Reading a nanobody interface, one trial at a time

The target is an alkaline proteinase inhibitor/outer membrane lipoprotein Omp19 domain-containing protein from Ciceribacter, possibly just one domain of it: MTPGRLIPASASRIAWFLFAMTITLLSAKAAGAGPEQFVGRWNVQSGGTGECTVELRSERNDGRFVARATACTGALASVRAWKPVPRGLSLLGRDETVIVTFEPVRGILFGRLVDGTLVAMRRMHD

The starting binder is a 120-residue nanobody: QVKLQQSGGGLVQPGGSLRLSCAASESVSPFSYMGWYRQAPGNQRELVATITYLGSTNYADSVKGRFTISRDNAKNTVYLQMNNLEPGDTAVYYCNLQAFISWHPPASYWGQGTQVTVSS

Predicted complex (target, then binder):
Amino acid sequence: MTPGRLIPASASRIAWFLFAMTITLLSAKAAGAGPEQFVGRWNVQSGGTGECTVELRSERNDGRFVARATACTGALASVRAWKPVPRGLSLLGRDETVIVTFEPVRGILFGRLVDGTLVAMRRMHD
Amino acid sequence: QVKLQQSGGGLVQPGGSLRLSCAASESVSPFSYMGWYRQAPGNQRELVATITYLGSTNYADSVKGRFTISRDNAKNTVYLQMNNLEPGDTAVYYCNLQAFISWHPPASYWGQGTQVTVSS
């Protein structure tokens, strides 16, 4: 574990904990009902920078659901589309290349990039 | 600090079977991958198999159909069942745990290694 200067332990955890509880209490989104359960905005969590977001949309382009990554770097910057899979969803780049496959774990989309980097996304409620 | 204790391994003839086990000293985060890697002399460490907390698996092409990874979350243990072993499977096998910890970079832990030797 590399405790960075990016996350003061107690204050940041308290803020995220309260924020997560608020989101959970306010979220009546249709969990478990087909692809719609994933539609919305997600904040990507990768070790202390929380500015990368991914929007999963219900509209299609060339037969694929539209996804848009904002302020993301590396492989996630290439996200163009998404598709449901049996245990979650995959983010896709050009030519349907799979960038990451996510499983929902306690409301968090959790997965691993091709290079082995772990990625988590928390739903944003706007 | 999580420690990974491996067990199993040994010498086996071609076509034989072995089962490797790896137990974590503490409860493992649901935001985790457990897996097995191997390293033969003169080679880089390579992926053998991974498994998520929910049981989704991934295998190297060279072991598909012969090896099975499984995970017991209640025991914080991952297993590798190795069937129809070949001399090319000879290597030191390492257990790995990758876990996402809150707002910190993911942590990666390695077991001590277990020798598997496939020889007639």
């Amino acid at each position: 574990m590399t405790p960075g200067r990016l996350i003061p332990a107690s204050a940041s955890r308290i803020a995220w904990f309260l924020f997560a509880m608020t989101i959970t209490l306010l979220s009546a989104k249709a969990a478990g009902a087909g692809p719609e359960q994933f539609v919305g905005r997600w904040n990507v969590q990768s070790g202390g920078t929380g500015e990368c977001t991914v929007e999963l949309r219900s509209e299609r382009n060339d037969g694929r659901f539209v996804a848009r990554a904002t302020a993301c770097t590396g492989a996630l910057a290439s996200v163009r589309a998404w598709k449901p899979v049996p245990r979650g969803l995959s983010l896709l780049g050009r030519d349907e290349t799979v960038i990451v496959t996510f499983e929902p774990v306690r409301g968090i989309l959790f997965g691993r990039l091709v290079d082995g980097t772990l990625v988590a996304m928390r739903r944003m409620h706007d | 600090q999580v420690k990974l204790q491996q067990s199993g391994g040994g010498l086996v003839q071609p076509g034989g079977s072995l089962r490797l086990s790896c137990a974590a000293s503490e409860s493992v985060s649901p935001f985790s991958y457990m897996g097995w890697y191997r390293q033969a002399p003169g080679n880089q460490r390579e992926l053998v198999a991974t498994i998520t907390y929910l049981g989704s698996t991934n295998y190297a092409d060279s072991v598909k159909g012969r090896f099975t990874i499984s995970r017991d979350n209640a025991k914080n243990t991952v297993y590798l069942q190795m069937n129809n072993l070949e001399p090319g499977d000879t290597a030191v096998y390492y257990c790995n745990l990758q876990a996402f910890i809150s707002w910190h970079p993911p942590a990666s832990y390695w077991g001590q290694g277990t020798q598997v030797t496939v020889s007639s």

The site lies mostly on the target's strands, where hydrophobic V105, I108, F110 and L118 are flanked by charged R87, E103 and R112. The nanobody meets it mainly with its three binding loops. At the start, F31 and Y33 in CDR1 and F100 in CDR3 cover the hydrophobic surface, while T52 and S56 in CDR2 hydrogen-bond to the target's E103. Residues are numbered sequentially along each chain, not by an antibody scheme.

Every structure and outcome here is computed, and no binding has been measured. Each trial alters the working design, the best so far, and is compared with it.

Trial 1. What does S102Y do in the binder's CDR3?

Prediction: the modelled interface improves, and Y102 enters the working design. Serine makes no steady contact, whereas tyrosine lies against the target's Q45, I108, A120 and R122. Next door, binder W103 gains a backbone hydrogen bond to target Q45 and contact with E51, though binder P106 loses its packing on target L118. The large ring probably reaches surface that serine cannot and helps seat its neighbor.

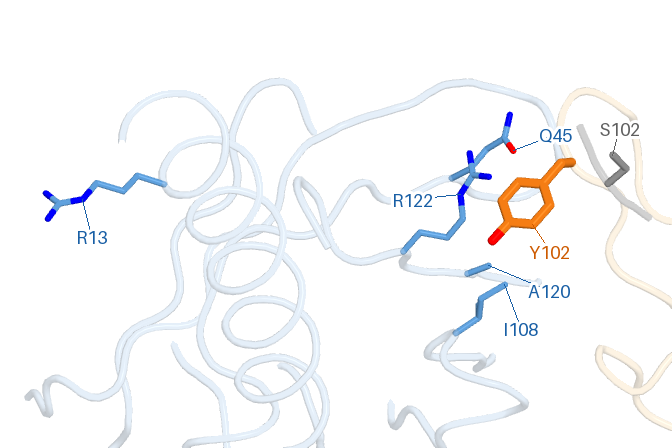
S102Y with target R13, Q45, I108, A120 and R122, showing the old side chain in gray, the new in orange and the target's residues in blue. The close-ups each come from a single predicted structure, whose polar contacts are dashed; only those that persist from model to model count as bonds in the text.

Trial 2. How does H104N fare, two positions along CDR3?

Prediction: it is disfavored by the calculation and dropped. Histidine only grazes the target's G47 and G48, and asparagine only grazes Q45. Yet the binder shifts, and its Y102 loses target Q45, A120 and R122, while its Q98 and P106 gain contacts around target L118. Histidine may matter more for the loop's placement than for what it touches.

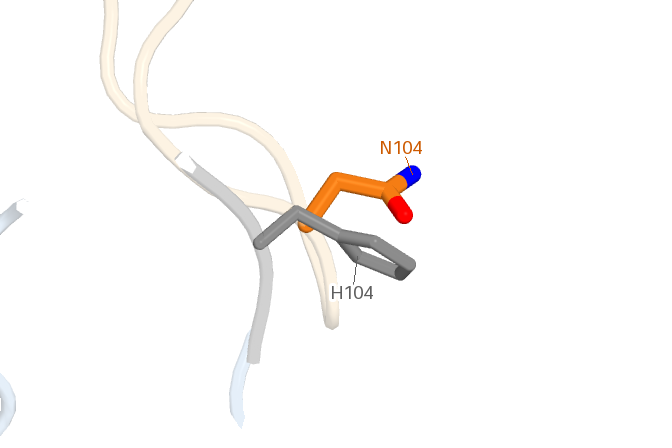
H104N, with the old binder laid onto the new pose and no target residue close enough to draw.

Trial 3. What if Q98K puts a positive charge near the start of CDR3?

Prediction: the variant is expected to bind worse, so Q98 stays. Both side chains merely brush the target's G116 and L118, and the contacts do not explain the loss. One possibility is that lysine sits poorly near the target's positive R112.

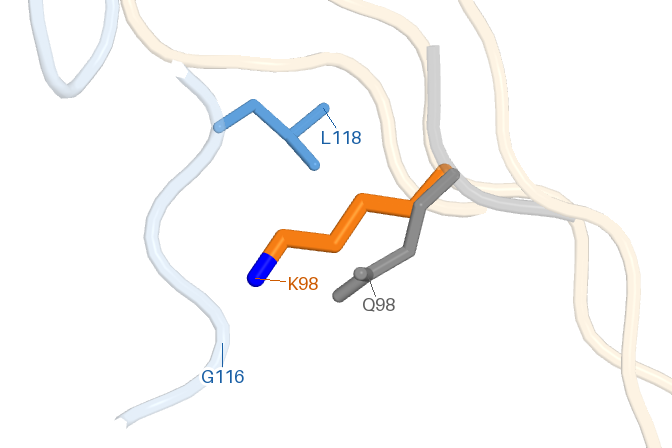
Q98K beside target G116 and L118.

Trial 4. What follows from Y53R in CDR2?

Prediction: the modelled interaction gets much weaker, and the change is discarded. Tyrosine lightly touches the target's R106. With arginine, no reliable binding pose emerges, so there are no new contacts to read. Repulsion between the two arginines is plausible, as is the loss of a ring that supports the binder's loops.

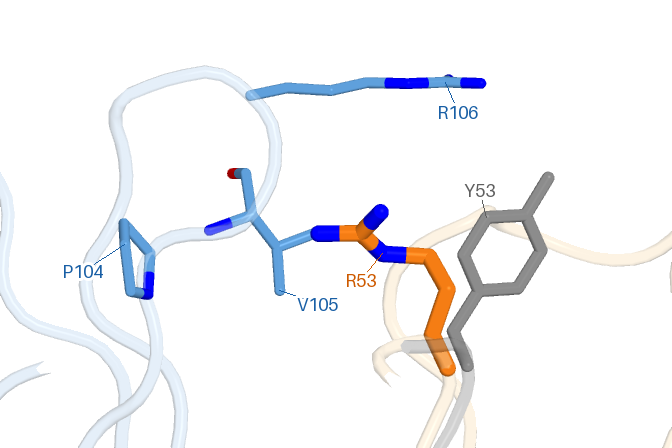
Y53R laid onto the earlier design's pose, with target P104, V105 and R106.

Trial 5. How does a smaller ring, Y102H, do in CDR3?

Prediction: the modelled interface deteriorates, and tyrosine is kept. Histidine holds none of tyrosine's four target contacts steadily, and binder W103 loses its backbone bond to target Q45 and its contact with E51. Binder Q98 gains hydrogen bonds to target R112 and G116, apparently too little to compensate.

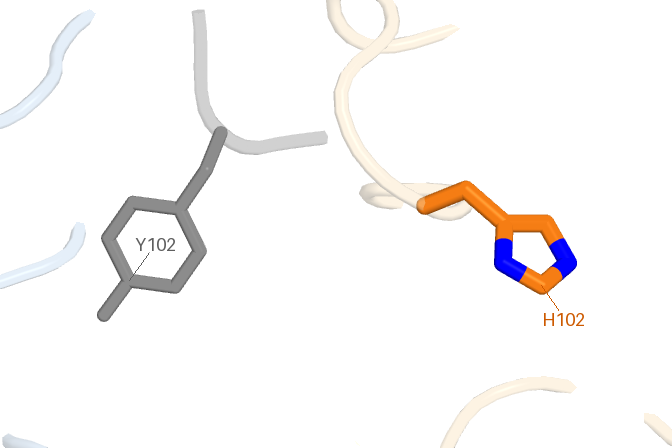
Y102H, with the old binder laid onto the new pose and no target residue within drawing range.

Trial 6. And the short, hydroxyl-bearing side chain of Y102T?

Prediction: the calculation disfavors it, leaving the working design as it is. Threonine hydrogen-bonds to the target's R122 but gives up tyrosine's broad packing, and binder W103 again loses its backbone bond to target Q45. One new polar contact seems a poor exchange for the ring.

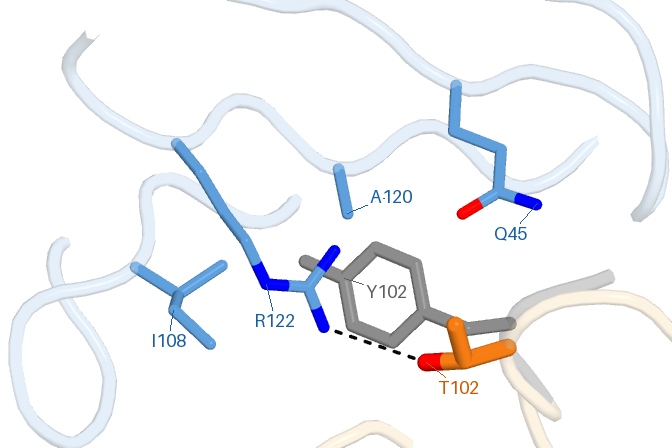
Y102T with target Q45, I108, A120 and R122.

Trial 7. What happens when T52V swaps a hydroxyl for a methyl in CDR2?

Prediction: this design is expected to bind far worse and is set aside. Valine rests against the target's E103 and F110 but cannot make threonine's hydrogen bond to E103. Binder L54 also comes away from target E103 and V105. Since the two side chains are nearly the same shape, the hydroxyl is probably what counts, giving the carboxylate a partner.

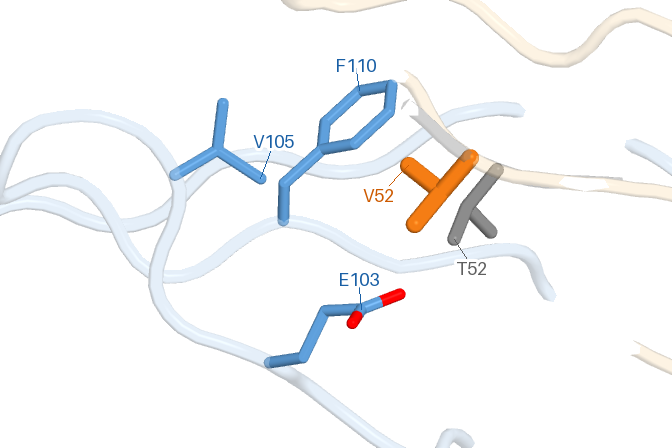
T52V with target E103, V105 and F110.

Trial 8. What do H104N and P106V do together in CDR3?

Prediction: the pair is strongly disfavored by the calculation, and neither is adopted. Valine settles against the target's G47 and L118, which proline only skims. Asparagine has no steady contact, and binder W103 loses target E51. H104N is already disfavored alone, but this trial cannot tell us valine's share.

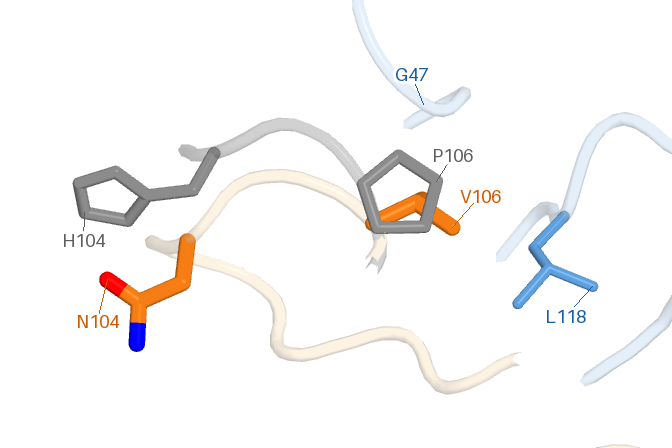
H104N and P106V with target G47 and L118.

Trial 9. How does the larger ring of Y33W fare in CDR1?

Prediction: the modelled interface deteriorates sharply, so Y33 remains. Tyrosine sits against the target's F110, R112 and L118, in the middle of the site. With tryptophan, the binder finds no dependable pose. The space may simply be too tight for a double ring.

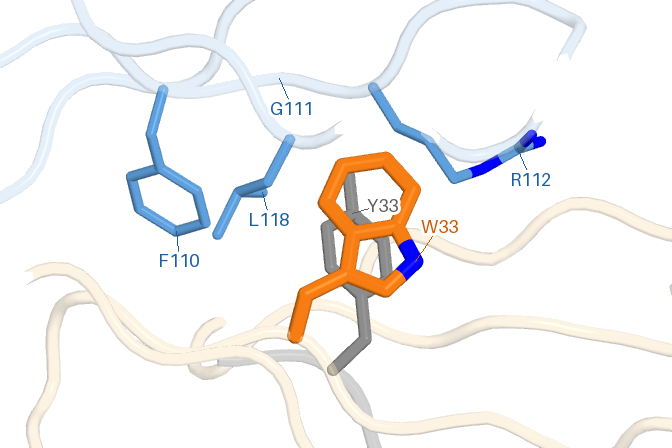
Y33W with target F110, G111, R112 and L118.

Trial 10. What comes of N58F in CDR2?

Prediction: the modelled interaction is about the same, and N58 is retained. An aromatic ring can stack against arginine, but phenylalanine, like asparagine, makes only glancing contact with the target's R112. The position seems too peripheral for this swap to matter.

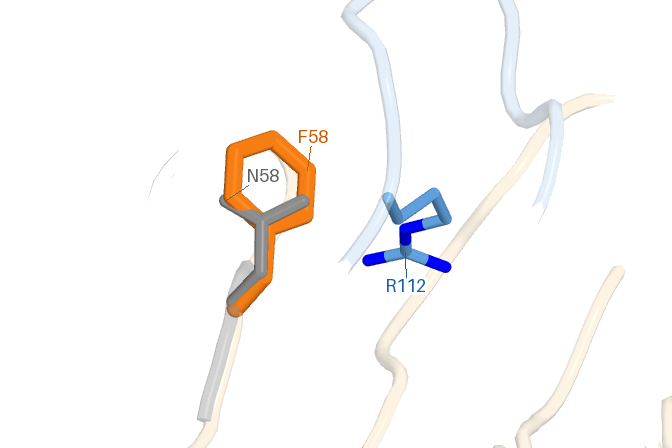
N58F beside target R112.

Trial 11. What if F31Y in CDR1 is combined with Y53T in CDR2?

Prediction: the variant is expected to bind much worse, and both changes are dropped. Phenylalanine contacts the target's V105, I108 and F110. Tyrosine keeps V105 and F110, loses I108 and hydrogen-bonds to E103. T53 has no steady contact, binder P30 loses target R106, and binder Y33 loses target F110. This result alone cannot separate the two changes.

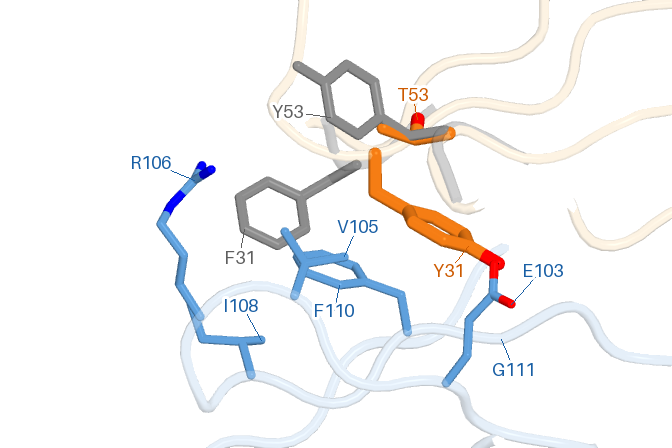
F31Y and Y53T with target E103, V105, R106, I108, F110 and G111.

Trial 12. What does F31Y do by itself?

Prediction: the modelled interaction is essentially unchanged, and F31 stays. Tyrosine keeps all three hydrophobic contacts and adds a hydrogen bond to the backbone of target V105, with no clear benefit. The previous loss therefore points to Y53T, alone or in combination. As arginine also fares poorly there, the ring of binder Y53 may be shaping the loops.

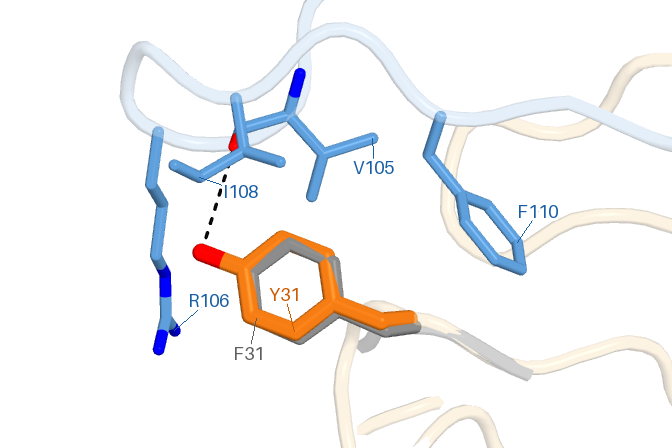
F31Y with target V105, R106, I108 and F110.

Trial 13. How does CDR3 respond to Y102K with H104F?

Prediction: the modelled interaction gets weaker, and the pair is not kept. Neither new side chain contacts the target steadily. Binder W103 loses target E51 and binder L54 loses target V105, despite gains at binder Y37 and Q98. Losing tyrosine fits the earlier pattern, but neither change is isolated.

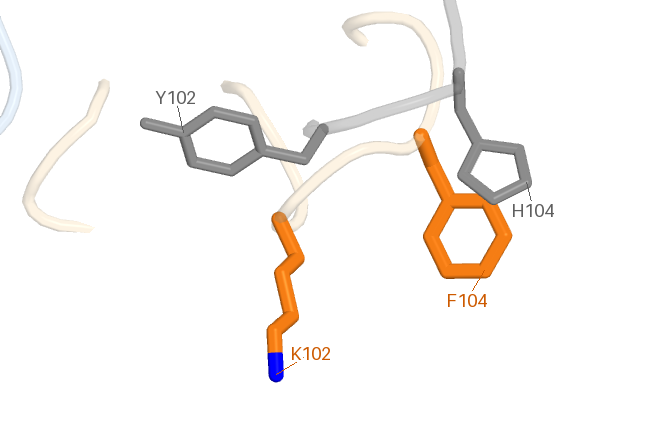
Y102K and H104F, with the old binder laid onto the new pose and no target residue near enough to show.

Trial 14. What about the long, charged side chain of Y102R?

Prediction: it is disfavored by the calculation, so Y102 carries on. Arginine finds no steady partner, and binder W103 loses its hold on target Q45 and E51. Every replacement of Y102 costs W103 some contact, which suggests that the tyrosine helps position the tryptophan.

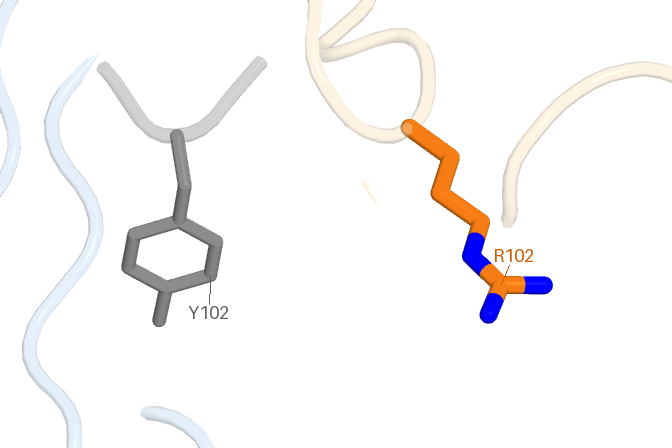
Y102R, with the old binder laid onto the new pose and no target residue close enough to draw.

Trial 15. What results from T52S in CDR2 together with P106V in CDR3?

Prediction: the variant is expected to bind better, and both changes join the working design. Serine preserves the hydrogen bond to the target's E103, though not threonine's packing. Valine again lies against target G47 and L118. Binder Y37 and Q98 gain hydrogen bonds to target R112, and Q98 another to the backbone of G116. Neither change can take sole credit, but the result fits a need for a hydroxyl at binder position 52.

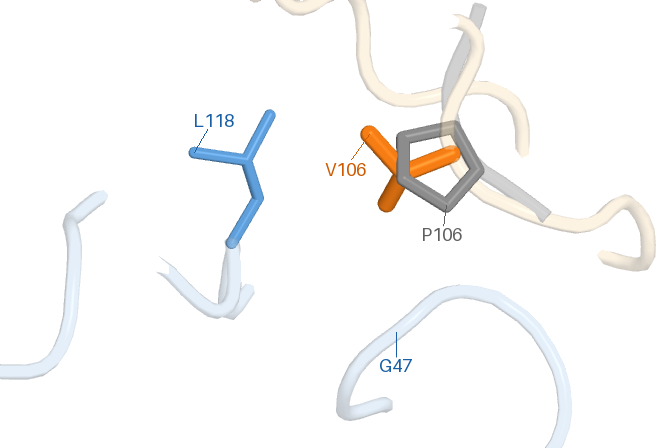
P106V with target G47 and L118.

Trial 16. What does P105N do in CDR3?

Prediction: the modelled interface improves, and N105 is carried forward. The position itself hardly meets the target, with proline brushing G47 and asparagine G48. Binder W103, however, gains contact with target N43 and a hydrogen bond to E51, and binder F100 gains target V119. Meanwhile binder Y102 lets go of target Q45, I108 and R122. Removing the rigid proline may let the loop resettle around W103.

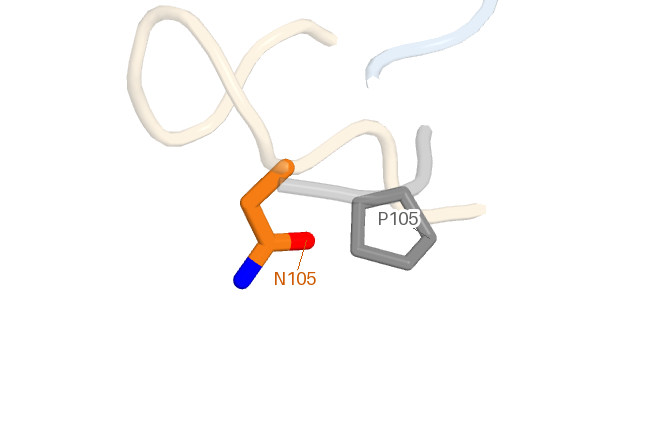
P105N, with the old binder laid onto the new pose and no target residue within drawing range.

Trial 17. How does a smaller hydrophobic side chain, F31V, fare in CDR1?

Prediction: the modelled interaction gets far weaker, and F31 is kept. Valine still touches the target's V105 and F110 but no longer reaches I108. The binder shifts, and its L54 loses target V105. Since tyrosine is tolerated here, this patch seems to need the bulk of a ring.

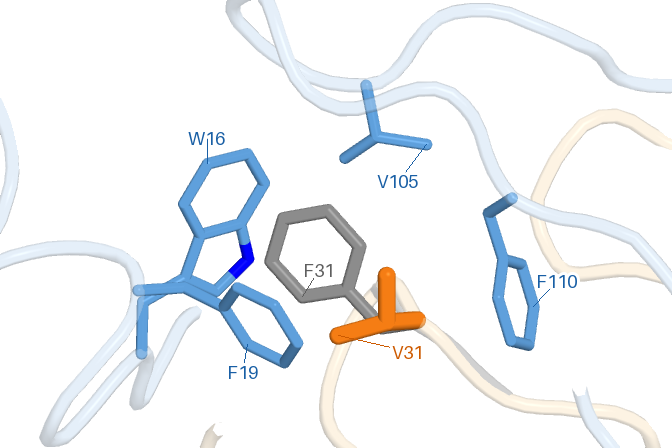
F31V, with the old binder laid onto the new pose, and target W16, F19, V105 and F110.

The best design overall comes from trial 16 and carries T52S, S102Y, P105N and P106V. It is predicted to bind far better than the start, with a confidently modelled interface: QVKLQQSGGGLVQPGGSLRLSCAASESVSPFSYMGWYRQAPGNQRELVATISYLGSTNYADSVKGRFTISRDNAKNTVYLQMNNLEPGDTAVYYCNLQAFIYWHNVASYWGQGTQVTVSS

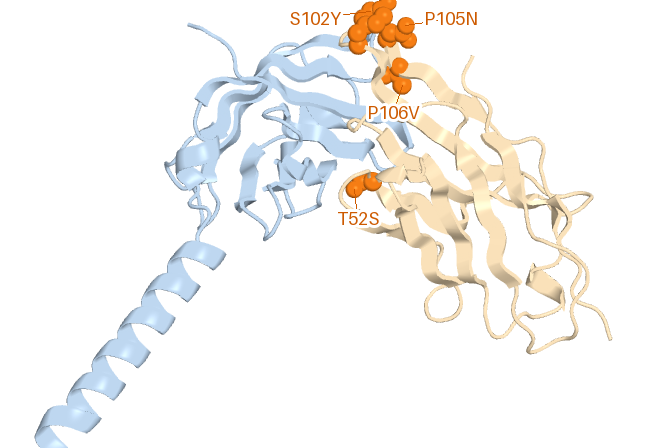
The final complex, with the target in pale blue, the binder in pale orange and the side chains that differ from the start as orange spheres.

What does this target want from a binder? The predictions favor aromatic cover for its hydrophobic strands: phenylalanine or tyrosine at binder position 31 over target V105, I108 and F110, and tyrosine at 33 over F110 and L118. Binder F100 and W103, never varied, extend that cover toward target Q45, A120 and R122. At the charged rim, the predictions favor a small hydroxyl side chain at binder position 52 for target E103, which binder S56 also bonds, while binder Y37 and Q98 bond to target R112.

In CDR3, the favored combination is Y102, H104, N105 and V106, probably in part for how it places W103, since Y102 ends up without firm contacts of its own. The calculations argue against valine at binder positions 31 or 52, tryptophan at 33, lysine at 98, asparagine at 104, and the tested replacements for Y53 and Y102. Light contact alone is no sign that a residue is free to change.